# An arginine-rich helical face: which binder side chains suit it?

How does a small protein hold on to a surface crowded with positive charge? The target is the DUF3263 domain-containing protein from *Pseudoclavibacter alba*, and the site is mostly helical. Arginines R63, R66, R70, R73, R74 and R77 line its middle. At one end lie the greasy residues F82, L83 and F86; toward the other come H16, N18 and S21, with Y36, L39 and L62 also in reach. A binder must answer charge, grease and polarity at once.

Everything here, structures and outcomes alike, is computed; no assay has tested any of it.

Target sequence: MELEQIIDVEHRFPRHSNRKSEHLRRMYGVSARRYYYELGRALDDGSMECVEPVLAHHLVRLRERRAEARQERRALRGRDPFLTHF

The binder is a 91-residue helical minibinder. Its second helix, rich in acids, runs along the arginines, with helix 3 beside it. Each step below changes the reference, meaning the best design so far.

Starting binder sequence: SFEPQTDEERELMEAIKAQAEALEKALVNGSFSDEERKEILKEAAIAALDQVDDLADRPGVDDEAHLQAGLDAVKQMFSELKKRVNEALAQ

Here is the predicted structure of the unmutated complex.
């Protein structure tokens, strides 16, 4: 997908949903999985920051917060009574 | 209870359920020790929980209560699987 298309999709659909996935499939012929791979690349290579710096910084911060939350959940999983008492 | 909000969530939960059902059959029909079965179940549960975590790693997903409900549904699924395996082997 082109960078402008990715930016438009994020403005229209800031949250993931079935409507977003259908829009991606119908308009661009891409799966949600493929789309988020391309979005991640646009964030990582700085191309989105060049054109939409506020959106890019927001998406990077969200990604960082989710990664931190996920890492915390995985660290606590070794202490989870469900898993320790199998 | 957990209600998937997207087709991707529903498909993952269905895949995890199918994997759990296949695992149940393998553990009941196989020649595993009690320790081997416990380890296999634990590793499968961890892998399934990690899949749910990975799906929530999308931009714009920040509903921790919904994520926790999904993780709890996987735990319940594996708790019930453990009970069914134990009951089948007790006979």

## Q5T with D7S

Near the binder's start, Q5 only grazes target N18. D7, at the head of helix 1, holds N18 through both its backbone and its side chain. What happens if Q5 becomes threonine and D7 becomes serine?

Result: the pair is predicted to be damaging, and the reference stays as it is. Neither new residue is placed with confidence, so the modelled grip on N18 is gone. Serine is smaller than aspartate and carries no charge, which may weaken the hold, though the two substitutions are not separated.

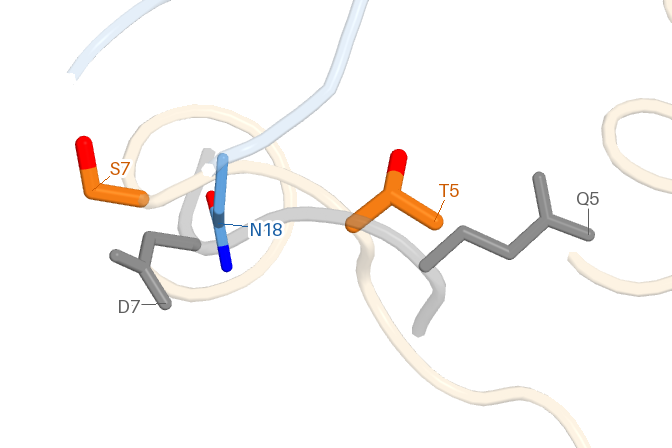
Q5T and D7S near target residue N18, with the old side chains in gray, the new ones in orange and the target in blue. These views use one predicted model apiece and draw its polar contacts as dashes; the text counts only contacts that most of the models share.

## K82R

On helix 3, the side chain of K82 hydrogen-bonds to the backbone of target H85 and rests against F86. Does it matter which positively charged residue does this job?

Result: K82R is tolerated, with no real predicted change, and the reference is kept. R82 makes the same contacts with H85 and F86, while P59 elsewhere loses its contact with R66. Both side chains are long and positive, which probably explains the indifference.

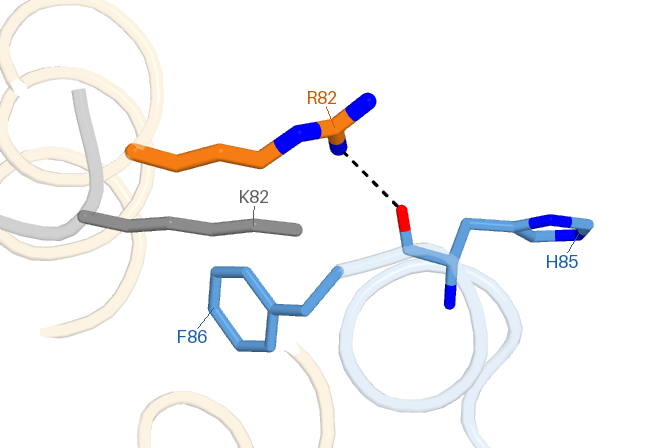
K82R beside target residues H85 and F86.

## D53V with L67I

D53 sits mid-helix 2, against target R70 and in salt bridges with R73 and R77. L67, on helix 3, lies against R73. Can valine replace that acid while isoleucine replaces the leucine?

Result: the predictions call this pair tolerated, about level with the reference, which does not change. V53 still touches R70 but has no charge to offer R73 or R77; I67 keeps its place on R73. The contacts do not explain why losing the salt bridges costs so little. Other acids nearby may compensate.

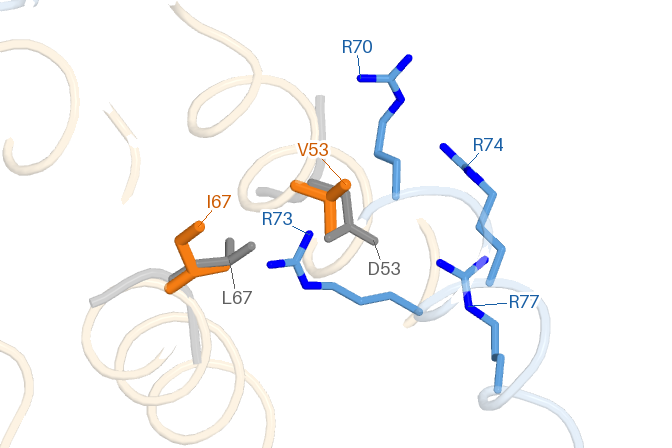
D53V and L67I among target residues R70, R73, R74 and R77.

## D53E

The same D53, touching R70 and paired with R73 and R77, now becomes glutamate. The charge stays and the side chain grows slightly longer. Is that a trivial difference?

Result: far from it. D53E is predicted to be strongly advantageous, and it joins the reference. E53 keeps R70 and R73 but gives up R77. Around it, E64 gains a salt bridge with R66, the backbone of A56 hydrogen-bonds to R66, and A45 meets F82, while D54 loses its salt bridge with R74. The extra length may let the acids share the arginines better, but that is an inference.

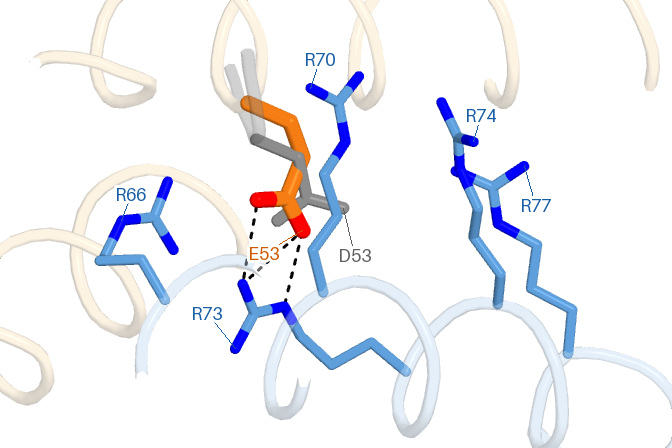
D53E among target residues R66, R70, R73, R74 and R77.

## L12F with I46Q

L12, on helix 1, has no steady contact with the target. I46, on helix 2, lies against target L83. What if L12 becomes phenylalanine and I46 becomes glutamine?

Result: this pair is predicted to be severely damaging, so the reference stands. F12 still finds no steady contact, and Q46 leaves L83 for a slight touch on R77. D7 also loses its side-chain hold on N18, and D57 its salt bridge with R70. A polar side chain is a poor match for greasy L83, a likely part of the problem, but L12F cannot be cleared of blame.

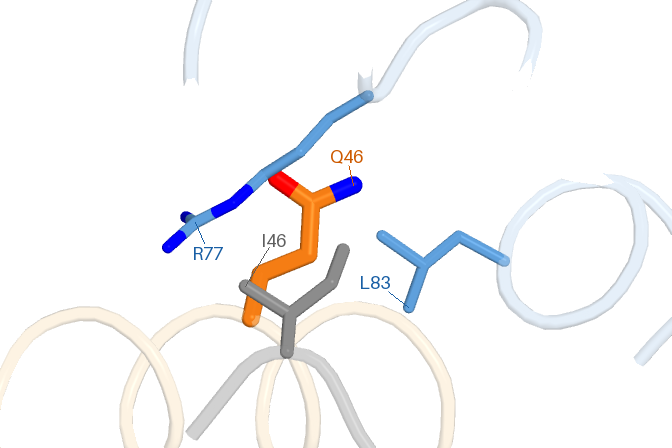
I46Q beside target residues R77 and L83.

## E53D with E64D

In the reference, E53 touches R70 and pairs with R73, while E64 on helix 3 forms salt bridges with R66 and R73. Both glutamates now become aspartates, each keeping its charge but losing length. Is charge alone enough?

Result: apparently not, since the pair is predicted to be severely damaging and is not carried forward. D53 recovers a salt bridge with R77, yet D64 has no steady contact at all. The shorter side chain at 64 may simply fall short of the arginines. How the loss divides between the two positions stays open.

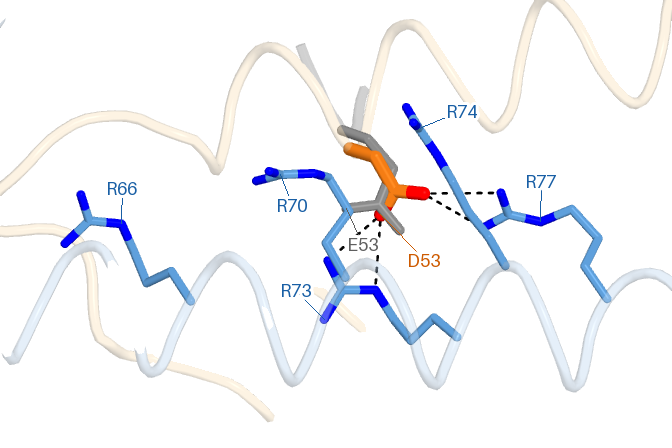
E53D among target residues R66, R70, R73, R74 and R77.

## K38Y

K38 opens the contact surface of helix 2 by lying against target F86. Would an aromatic ring do better against another aromatic ring?

Result: K38Y is tolerated in the predictions, neither gaining nor losing noticeably, and the reference is unchanged. Y38 still rests on F86. Elsewhere L49 loses L83 and E64 loses its salt bridge with R66, while V61 meets P14. Since lysine's long chain already covers F86, the ring may add little.

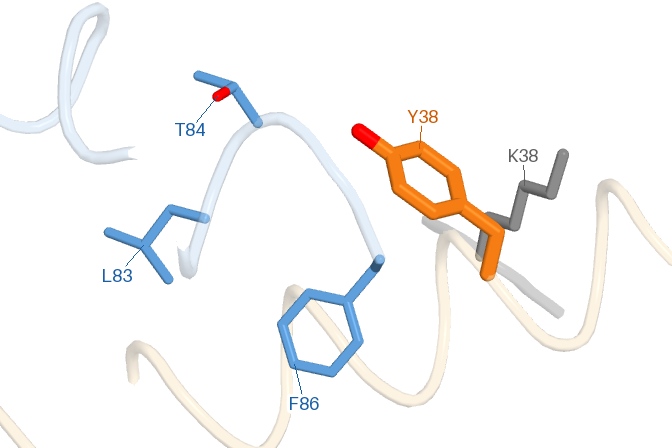
K38Y near target residues L83, T84 and F86.

## E64A with L67V

E64 pairs with target R66 and R73, and L67 now makes only light contact with the same arginines. What follows if E64 becomes alanine and L67 becomes valine?

Result: the pair is predicted to be damaging, and the reference holds. A64 has no steady contact, and V67 keeps only a light touch on R73. Alanine cannot pair with arginine, so the lost charge is the likelier cause, though the substitutions were made together.

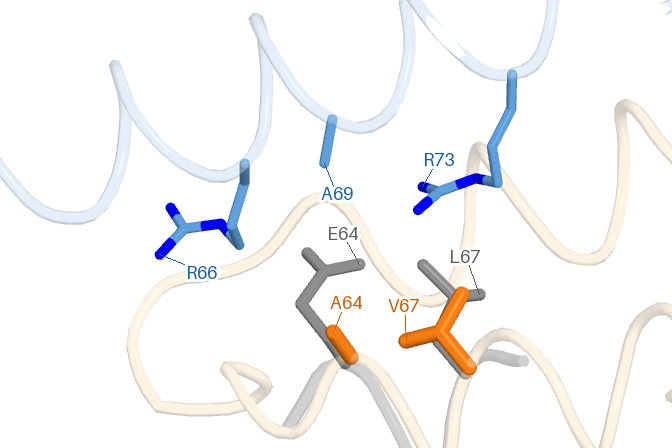
E64A and L67V near target residues R66, A69 and R73.

## R58L with G60M

At the end of helix 2, R58 hydrogen-bonds to target H16 and lies against H16 and Y36. G60, in the loop that follows, only brushes P14, L59 and L62. Suppose R58 becomes leucine and G60 becomes methionine: does grease beat a hydrogen bond here?

Result: the pair is predicted to be advantageous, and both substitutions enter the reference. L58 lies against R33 and Y36; M60 reaches H16, A32, R33 and Y36. The price includes D7's side-chain bond to N18 and A56's backbone bond to R66. Removing a positive charge from an arginine-rich neighborhood while adding greasy surface plausibly helps, but the pair shares the credit.

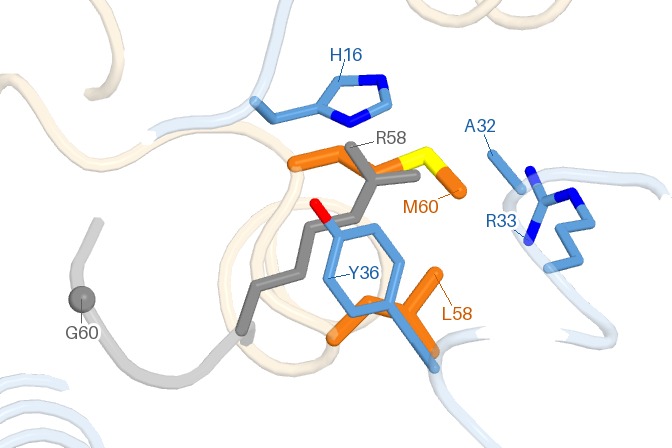
R58L and G60M near target residues H16, A32, R33 and Y36, with the old binder laid onto the new pose.

## D50Q

D50, on helix 2, forms salt bridges with target R70, R74 and R77. Glutamine is polar and a little longer, but neutral. Can it stand in?

Result: D50Q is predicted to be severely damaging, and the reference keeps its aspartate. Q50 has only faint contact with R74 and R77. E53 picks up salt bridges with both, yet this does not rescue the design, and contacts with S17, F86 and L83 disappear elsewhere. The missing negative charge is the simplest explanation.

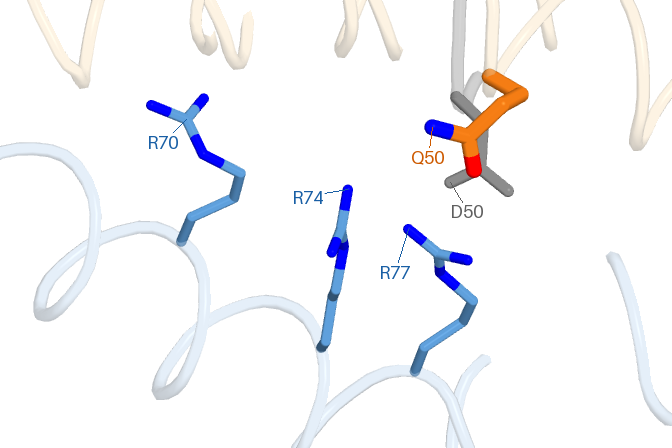
D50Q among target residues R70, R74 and R77.

## P59Y with V61I

P59 lies against target Y36 and R66 where helix 2 ends, and V61 in the loop has no steady contact. What can tyrosine at 59 and isoleucine at 61 offer?

Result: together they are predicted to be advantageous, and the reference takes both. Y59 spreads over H16, A32 and Y36, whereas I61 just grazes R66. D7 regains its side-chain bond to N18, and T6 and E8 now touch H16; M60, in turn, gives up H16, A32 and R33. A large aromatic ring plausibly suits this mixed patch better than proline, though the credit is still shared.

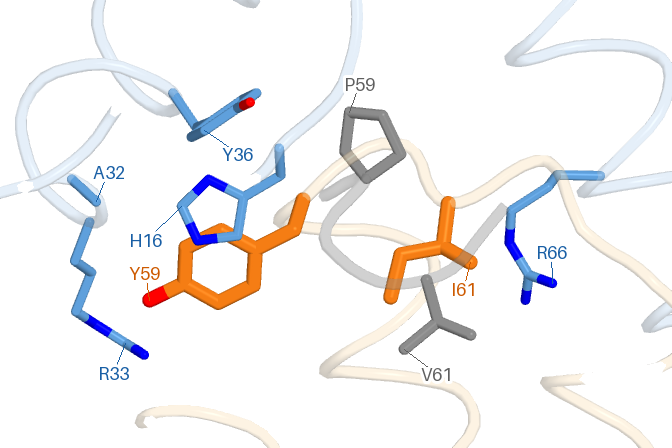
P59Y and V61I near target residues H16, A32, R33, Y36 and R66.

## I61A

Does the isoleucine at 61 matter? It only grazes target R66, and alanine removes most of its bulk.

Result: I61A is tolerated, with a predicted ranking about equal to the reference, which keeps I61. A61 lightly touches L62 and R66. A side chain with so little contact has little to lose, which hints that Y59 matters more than I61 in the preceding pair.

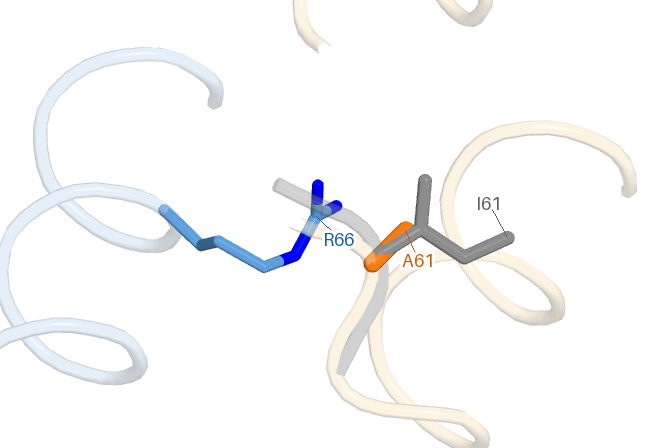
I61A beside target residue R66.

## L41M with D57Y

L41, on helix 2, lies against target F86. Further along, D57 forms salt bridges with R66 and R70. Can L41 become methionine and D57 become tyrosine?

Result: the predictions mark the pair as damaging, and the reference does not move. M41 keeps F86, but Y57 trades its salt bridges for contact with target R63 and A67. Losing a negative charge among arginines is a reasonable suspect, pending a test of D57Y by itself.

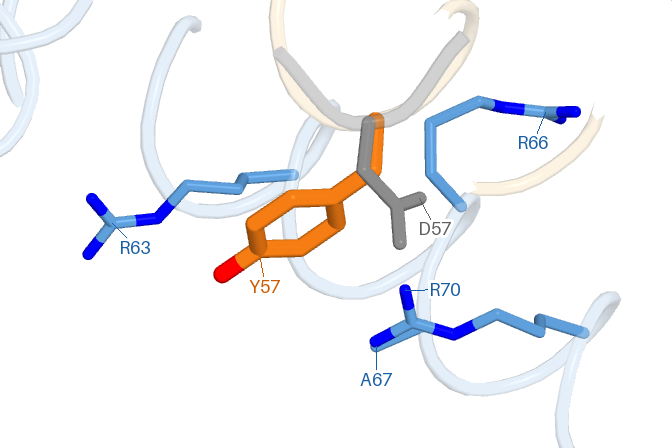
D57Y near target residues R63, R66, A67 and R70.

## M60G

M60 now lies against target Y36, L59, L62 and R63. Returning it to glycine removes the whole side chain. How much does the design depend on it?

Result: surprisingly little. M60G is predicted to be tolerated, and the reference retains methionine. G60 just brushes R66, E53 and D57 lose salt bridges with R66, and D62 gains one. The contacts do not clearly explain the even result; D62's new salt bridge may offset part of the loss.

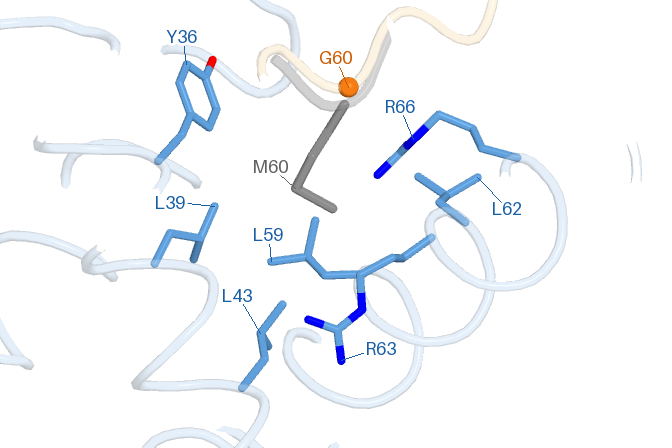
M60G near target residues Y36, L39, L43, L59, L62, R63 and R66.

## L41F with K42V

L41 and K42 both rest against target F86. What if L41 becomes phenylalanine and K42 becomes valine?

Result: no meaningful change is predicted, so the pair counts as tolerated and the reference remains. F41 touches both F82 and F86, while V42 leaves F86 for a slight contact with L83. The larger ring may make up for what V42 gives away, but only the pair was tried.

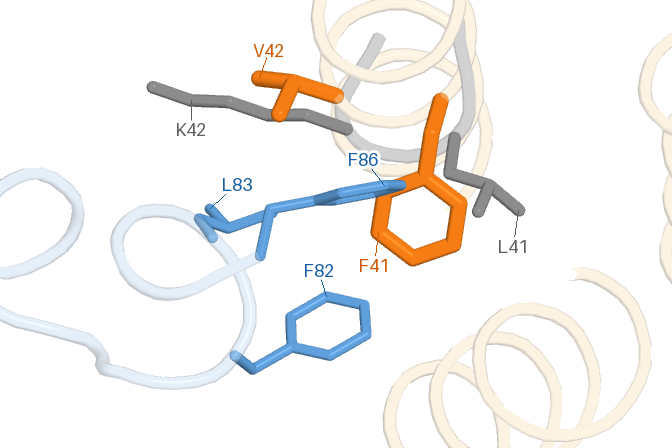
L41F and K42V near target residues F82, L83 and F86.

## D57Y

Here is the earlier substitution at D57 without its partner. The aspartate pairs with target R66 and R70. Is tyrosine at fault on its own?

Result: D57Y alone is predicted to be damaging, and the reference keeps D57. Y57 lies against R63, R66 and A67, and E53 loses its bonds with R66, although E64 gains a salt bridge there. Contact with the arginines persists, but the negative charge does not, and that is the likely cost.

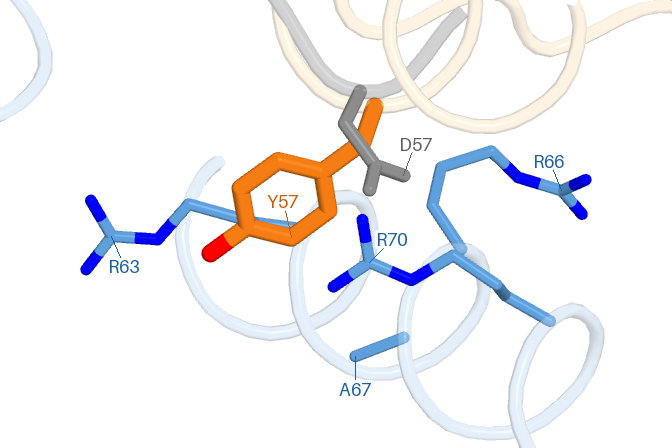
D57Y, made alone, near target residues R63, R66, A67 and R70.

## L58I

L58 lies against target R33. Isoleucine is just as greasy but branches differently. Does the shape matter?

Result: L58I is tolerated, ranking about level with the reference in the predictions, and L58 stays. I58 keeps the contact with R33. The similar size and greasiness of the two side chains probably account for it.

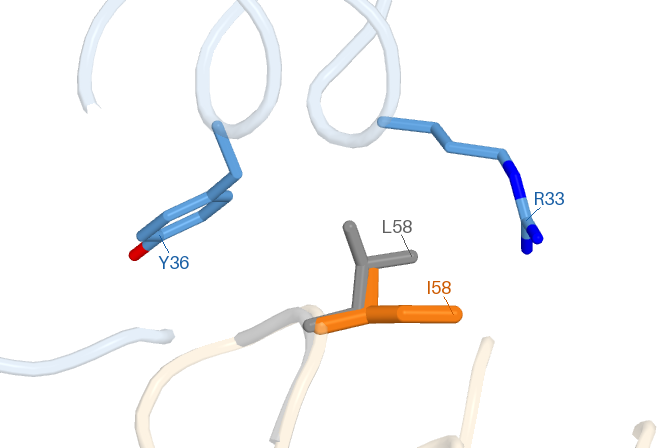
L58I near target residues R33 and Y36.

## The overall best design

The best design is the reference as it now stands, carrying D53E, R58L, G60M, P59Y and V61I. It is predicted to be far better than the starting binder.

Final binder sequence: SFEPQTDEERELMEAIKAQAEALEKALVNGSFSDEERKEILKEAAIAALDQVEDLADLYMIDDEAHLQAGLDAVKQMFSELKKRVNEALAQ

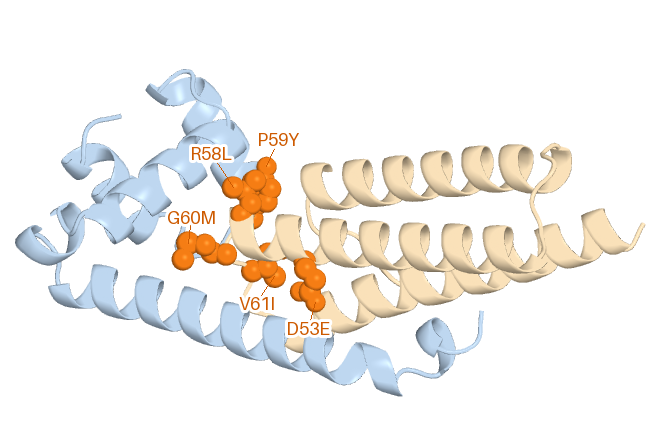
The whole final complex, with the target in pale blue, the binder in pale orange and the side chains that differ from the start as orange spheres.

## What this target wants from a binder

The predictions favor a line of acids facing the arginines. Position 50 wants aspartate: neutral glutamine is severely damaging. Position 57 also wants its aspartate, since tyrosine alone is damaging. Position 53 favors glutamate over aspartate; valine merely matched aspartate there, in a pair, so charge alone is not the whole story. At 64, glutamate looks best, with doubt, because alanine and aspartate were each tried alongside another substitution.

Around this line, the predictions favor grease. Position 46 should probably stay greasy to meet L83, and 58 accepts leucine or isoleucine near R33. Tyrosine at 59 suits H16, A32 and Y36, though it arrived with V61I. At the edge, D7 appears worth keeping for N18, again on paired evidence.

Other positions are forgiving: 38 and 82 accept the substitutions tried, 41 and 42 accept theirs as a pair, and 60 and 61 can shrink at little predicted cost. What to avoid, then, is neutralizing the acids at 50 and 57, shortening the glutamates at 53 and 64 together, and, more tentatively, placing a polar side chain against L83.